Nanobody design against methionine--tRNA ligase

The target was methionine--tRNA ligase from Berkelbacteria bacterium: MVTIEDWQKLDVRIGTIISAELVPETDKLVKFEIDLGSEKRQIVGGFAPSYPDPKALIGKQVPVLCNLEPRTLRGLESNGMVLAASTTEGGPAALHPDQFVANGTVVR

The starting nanobody, numbered sequentially along the chain, was: QVQLVESGGGLVQAGGSLRLSCAASGSISSFTIVGWYRQAPGKQRELVAVITNYGSTGYADSVEGRSTISSDNAKNTVYLQLSSLKPEDTAVYYCNARSGSKSGKGPSESYWGQGTQVTVSS

Structure prediction before any mutation:
């Protein structure tokens, strides 16, 4: 059972994808640059199975977990997580706010 | 209501350059994102480039390395510099400006310009 206090520990914000590139020699990884308002972040995620041309995501907004412990994936620093729905076929489905919002808008 | 007017299109030889302008009737810095899109006859409108109100930029693969998007907030204008133009770049180019409310006040807004024709000949 997760409490509301546990949920409130997560810093989830809306960002706009500015760059999205396949990570060479991986089957699954996309390197994103995401504008979160007062900052821009590099985040790496397993989006390639559903987005083989990931630059189609540029200009779209996504929810980002901003206070995830930084990780290194294939030599690339990843500072957060782009949230997505997991499909039954194992590929992610991107999530977007129904209405366009300011970059950095908090998700609760 | 904000009006967007594109200009700078025209006929250009392959390998040439153009600078497109998107002039806004209001403050361009009030929009969260401004984008350039293009539509060739018989094709869907596609993204070319975006710039955020924080200055972050993004480019479609088709123009990456040969385009630069920038803004001049004092002139309320967003520019798209295109170089090394190819016949495949022939299209009507549209500017789009979108805003959202960080405070949650009011709906998001989206405005389109009328477009400017770019024709690239060999």
């Amino acid at each position: 059972m997760v409490t509301i206090e546990d949920w409130q520990k997560l810093d989830v914000r809306i960002g706009t994808i500015i760059s999205a590139e396949l990570v060479p020699e991986t089957d699954k990884l996309v390197k994103f640059e995401i504008d979160l308002g007062s900052e821009k972040r590099q985040i790496v995620g397993g989006f390639a199975p559903s987005y083989p041309d990931p630059k189609a995501l540029i200009g779209k907004q996504v929810p980002v977990l901003c206070n995830l412990e930084p990780r290194t994936l294939r030599g690339l620093e990843s500072n957060g997580m782009v949230l997505a729905a997991s499909t039954t076929e194992g590929g992610p489905a991107a999530l977007h706010p129904d209405q366009f919002v300011a970059n950095g808008t908090v998700v609760r | 209501q904000v009006q967007l007017v594109e200009s700078g299109g025209g006929l250009v030889q392959a390998g040439g350059s153009l600078r497109l302008s998107c002039a806004a009737s209001g403050s361009i810095s009030s929009f969260t994102i401004v984008g350039w899109y293009r539509q060739a006859p018989g094709k869907q409108r596609e993204l070319v480039a975006v710039i955020t109100n924080y200055g972050s930029t993004g480019y479609a693969d088709s123009v990456e390395g040969r385009s630069t998007i920038s803004s001049d907030n004092a002139k309320n204008t967003v520019y798209l510099q295109l170089s090394s133009l190819k016949p495949e770049d022939t299209a009507v180019y549209y500017c789009n400006a979108r805003s959202g409310s960080k405070s949650g006040k009011g709906p998001s807004e989206s405005y389109w310009g009328q477009g400017t024709q770019v024709t690239v000949s060999s």

All structures and all shifts in binding described here were predictions, not measurements.

Trial 1. Changing S to T at position 56, in the binder's CDR2, was computed to be unfavorable. Neither the starting design nor this variant had a reliable pose, so no contacts could explain the effect of the added methyl group. The start remained the incumbent.

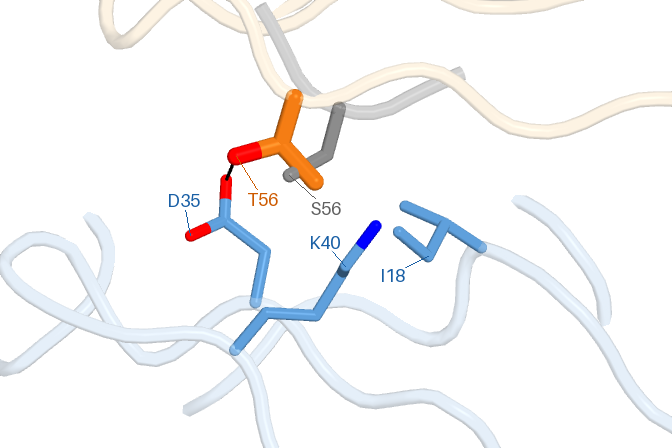
S to T at position 56 near target I18, D35 and K40, with the old side chain gray, the new one orange and target residues blue. In every panel, a dashed line is a polar contact in that particular model; the discussion ignores those that don't recur across predictions.

Trial 2. With I to N at position 33, in CDR1, the design scored far above the start and became the incumbent. A well-defined pose emerged, in which the binder's N33 hydrogen-bonded to target T16 and N103 and lay against T16 and F100. The amide probably satisfied polar partners that isoleucine's hydrocarbon side chain could not.

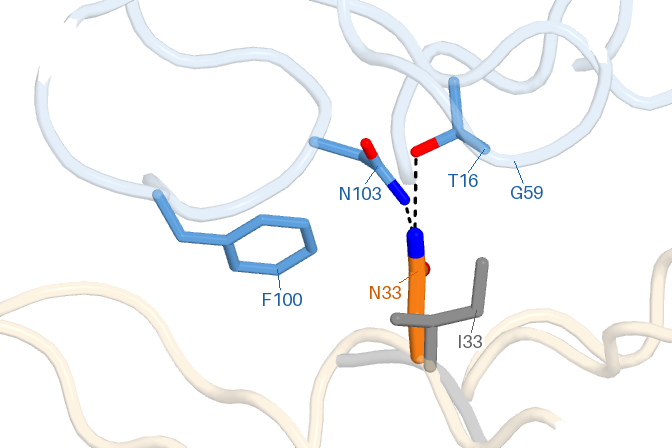
I to N at position 33, with target T16, G59, F100 and N103.

Trial 3. Two CDR2 changes, S to G at position 56 and G to R at position 58, together scored far below the incumbent and left the pose uncertain. The binder's S56 had hydrogen-bonded to target D35 and rested against I18, D35 and K40, while its G58 had grazed target I18 and I58. The missing hydroxyl, the bulky arginine or both could have been responsible.

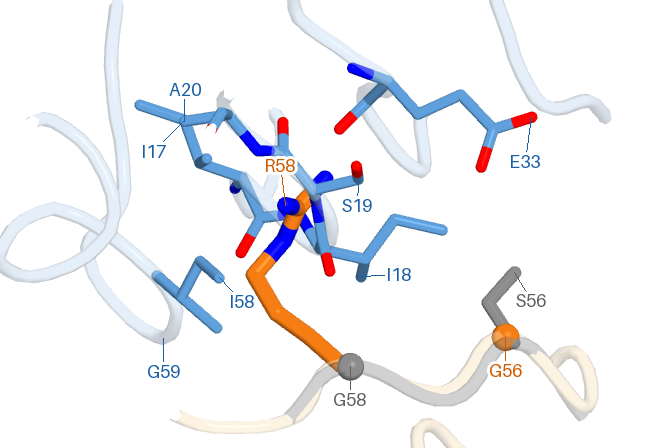
S to G at position 56 and G to R at position 58, overlaid on the earlier pose, with target I17 to A20, E33, I58 and G59.

Trial 4. S to T at position 108, in CDR3, made no appreciable difference to the score and was not kept. Serine had leaned on target F100, and threonine reached Q99 as well. There seemed to be room for a methyl group, but little reward for it.

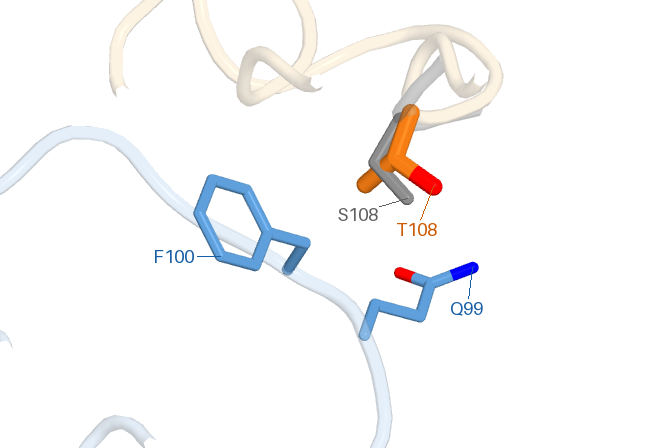
S to T at position 108, with target Q99 and F100.

Trial 5. S to P at position 56 was computed to be strongly unfavorable, and the model could no longer place the binder with confidence. Proline lacks the hydroxyl for bonding to target D35 and also restricts the backbone. Since threonine had also scored lower, the site may have needed serine's small size as well as its hydroxyl.

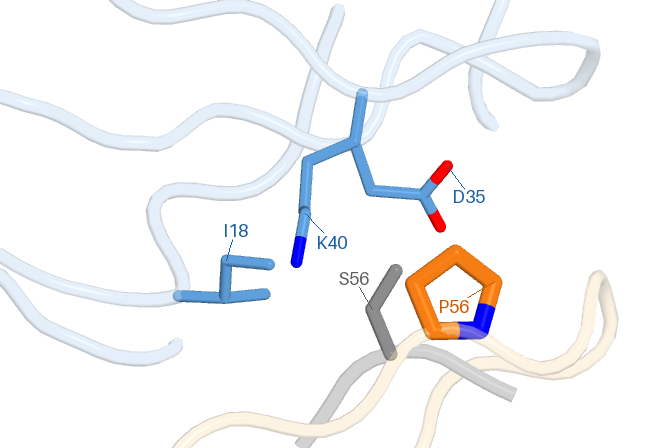
S to P at position 56, with target I18, D35 and K40.

Trial 6. Changing T to Q at position 32, in CDR1, was computed to be favorable and was carried forward. Threonine had touched target F100, A102 and N103, whereas glutamine touched only the first two. The binder's N33 also stopped packing against target T16. These losses did not explain the improvement.

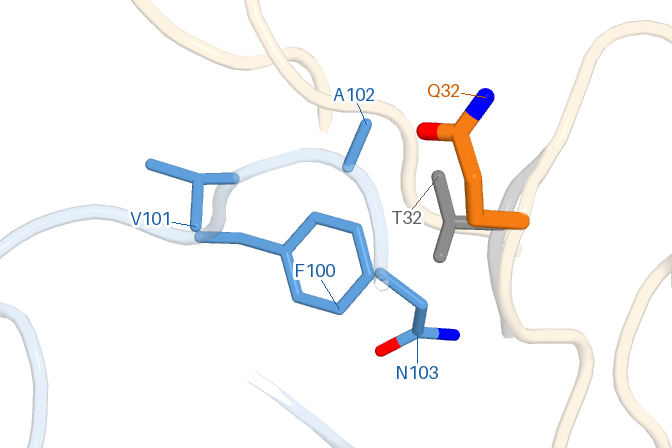
T to Q at position 32, with target F100, V101, A102 and N103.

Trial 7. The variant with Y to S at position 54, in CDR2, scored below the incumbent. Tyrosine had covered target D35, G37, S38 and E39 and hydrogen-bonded to the S38 backbone. Serine made only a hydrogen bond to D35, although the binder's S108 gained one to the backbone of target F100. The new bonds apparently could not replace the ring's broad coverage.

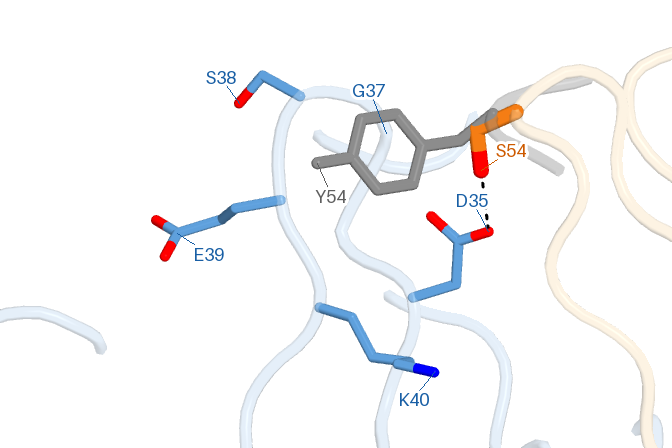
Y to S at position 54, with target D35 and G37 to K40.

Trial 8. K to G at position 102, in CDR3, was computed to be unfavorable, so the incumbent stood. The lysine had made no consistent contact with the target. Glycine brushed target A102 and T105, and the binder's N33 settled back against target T16, leaving no obvious reason for the drop among the contacts.

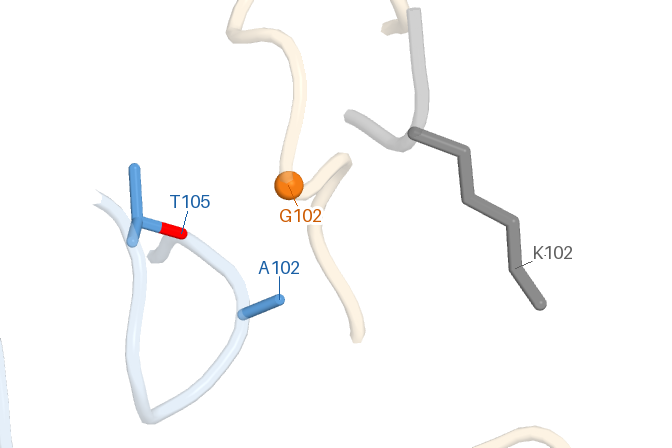
K to G at position 102, with the old binder overlaid on the new pose beside target A102 and T105.

Trial 9. Pairing Y to R at position 54 with S to Q at position 108 put the score far below the incumbent's. Arginine kept the hydrogen bond to the target's S38 backbone and still touched D35 and E39, but gave up packing on G37 and S38. Glutamine lost serine's contact with target F100. Either loss could have mattered, and a positive charge beside two acidic residues did not rescue the pair.

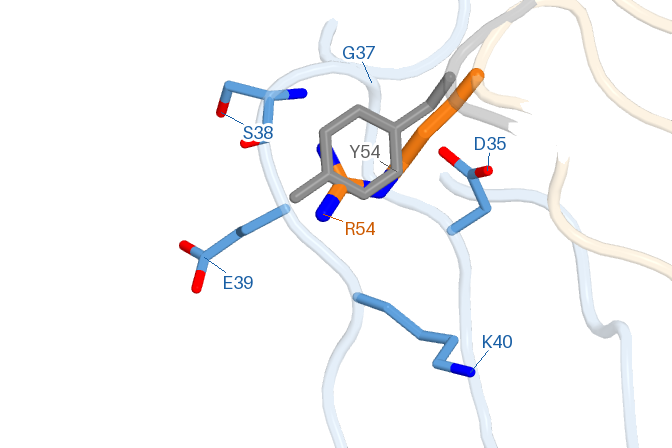
Y to R at position 54, with target D35 and G37 to K40.

Trial 10. G to L at position 100, in CDR3, was computed to be highly unfavorable, with no dependable pose remaining. The binder's glycine had just skimmed target F100, V101 and A102. Leucine may have been too large for that gap, or the loop may have needed a backbone shape that glycine adopts more easily.

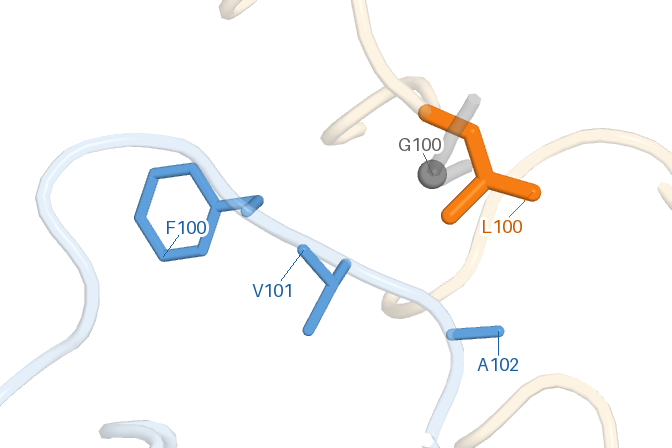
G to L at position 100, with target F100, V101 and A102.

Trial 11. After T to S at position 52, in CDR2, the design scored far below the incumbent and its placement became doubtful. Threonine had both hydrogen-bonded to target D35 and packed against it. Serine retains a hydroxyl, which suggested that the methyl group mattered, perhaps by holding that hydroxyl in position.

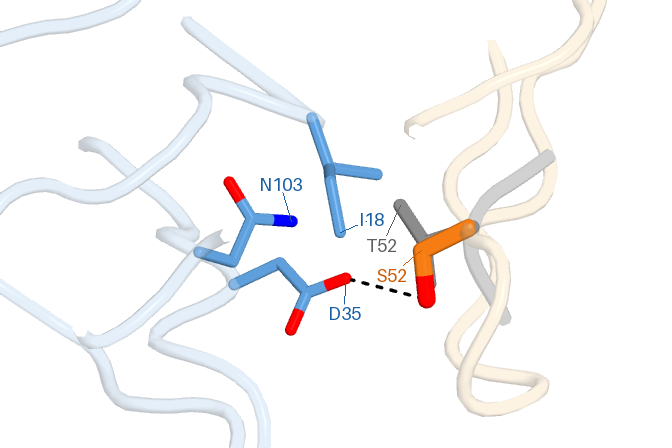
T to S at position 52, with target I18, D35 and N103.

Trial 12. Y to E at position 54 was computed to be very unfavorable. Of tyrosine's contacts, only the one with target G37 survived, and the bond to the S38 backbone was gone. Besides covering less surface, glutamate was probably repelled by target D35 and E39.

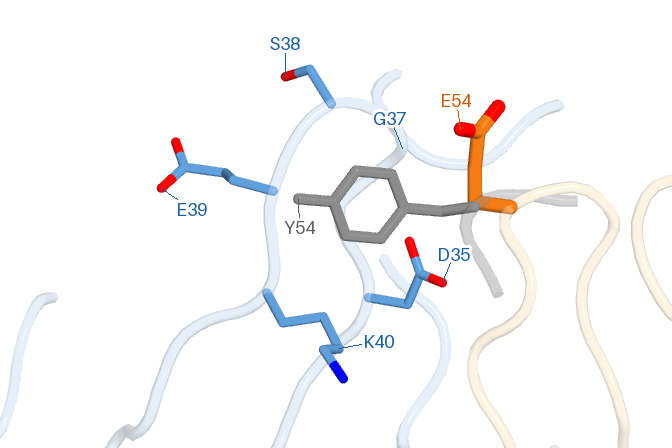
Y to E at position 54, with target D35 and G37 to K40.

Trial 13. The score fell far below the incumbent's with S to G at position 99, in CDR3, and the pose became unreliable. The serine had made only a glancing contact with target F100, hardly enough to explain so large an effect. Glycine may have made the loop too flexible.

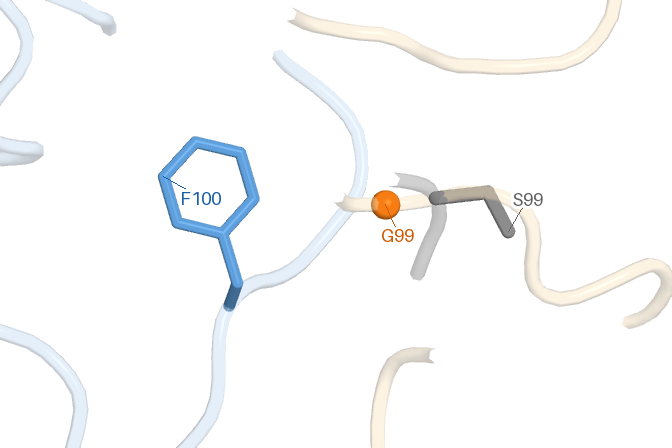
S to G at position 99, with target F100.

Trial 14. Combining R to K at position 98 with K to G at position 102, both in CDR3, scored above the incumbent, and both changes were kept. Lysine rested on target F100 as arginine had, glycine lightly touched target T105, and the binder's S108 gained a hydrogen bond to the F100 backbone. Because the glycine alone had been unfavorable in trial 8, the binder's K98 appeared to help in its presence. The lysine was never tested alone.

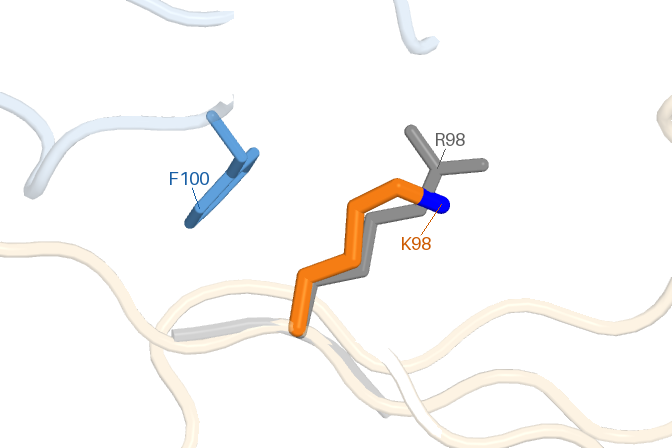
R to K at position 98, with target F100.

Trial 15. V to A at position 50, in CDR2, was computed to be strongly unfavorable and yielded no trustworthy pose. Valine had only faint contacts with target I18, I58 and G59. Its branched side chain may nonetheless have filled space by this hydrophobic patch or supported neighboring binder residues.

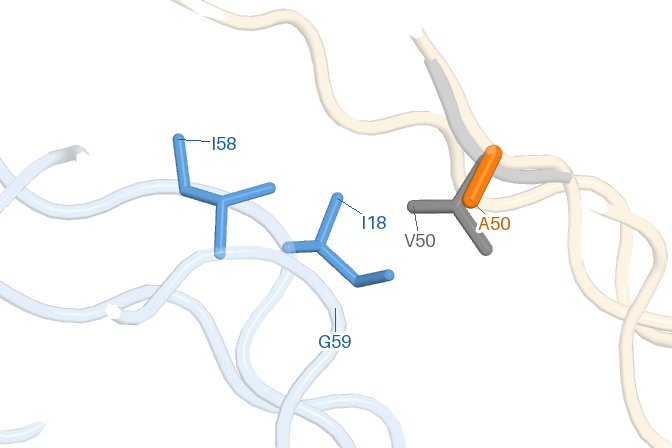
V to A at position 50, overlaid on the earlier pose, with target I18, I58 and G59.

Trial 16. A variant carrying N to L at position 33 and Y to S at position 54 scored far below the incumbent. Leucine packed against target T16, G59 and F100 but lost asparagine's hydrogen bonds to T16 and N103. Serine again traded tyrosine's coverage for a bond to target D35, while the binder's S108 gained packing on target F100. The changes could not be separated here, but the result fitted the preferences seen in trials 2 and 7.

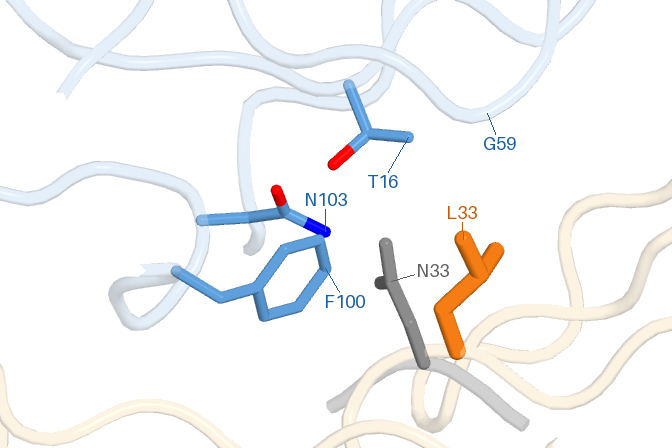
N to L at position 33, with target T16, G59, F100 and N103.

Trial 17. T to D at position 57, in CDR2, scored about level with the incumbent and was not adopted. Both side chains only grazed target I18, so the position probably contributed little to the interface.

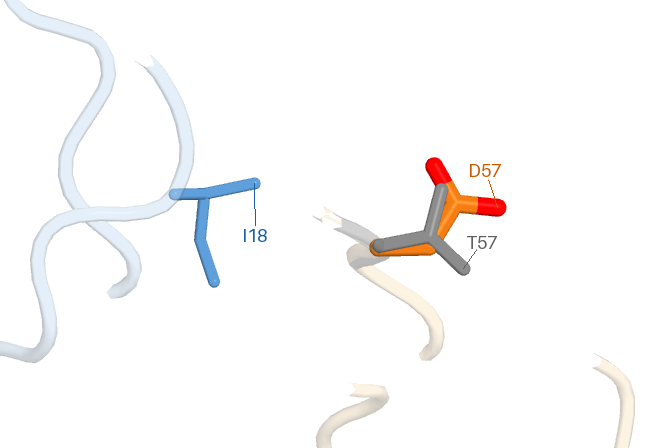
T to D at position 57, with target I18.

The best design was the one from trial 14, carrying Q32, N33, K98 and G102. It scored far above the start and had a confidently predicted interface: QVQLVESGGGLVQAGGSLRLSCAASGSISSFQNVGWYRQAPGKQRELVAVITNYGSTGYADSVEGRSTISSDNAKNTVYLQLSSLKPEDTAVYYCNAKSGSGSGKGPSESYWGQGTQVTVSS

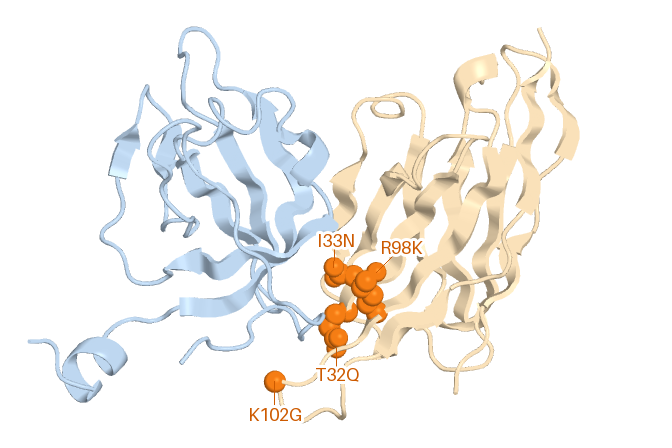
The final complex, with the target pale blue, the binder pale orange and side chains differing from the start shown as orange spheres.

For this target, the predictions favored an amide at binder position 33, bonding to target T16 and N103. They also favored two small hydroxyl side chains, the binder's T52 and S56, bonding to target D35, and the aromatic Y54 lying across that aspartate and the target's G37 to E39 loop. Target F100 was another focus, with the binder's Q32, N33 and K98 packed against it and S108 bonded to its backbone. Glycine at binder position 102 was favored only alongside K98.

The framework also took part in the model, although no trial tested it. The binder's L47 rested on target I58, and its D61 and E64 formed salt bridges with target K55, though E64 also sat near the like-charged target E21.

The predictions argued against hydrocarbon side chains at binder position 33, small or charged replacements for Y54, substitutions at S56, trimming V50, T52 or S99, and bulk at G100. Positions 57 and 108 tolerated aspartate and threonine respectively, but light contact alone was no sign that a position was free to change.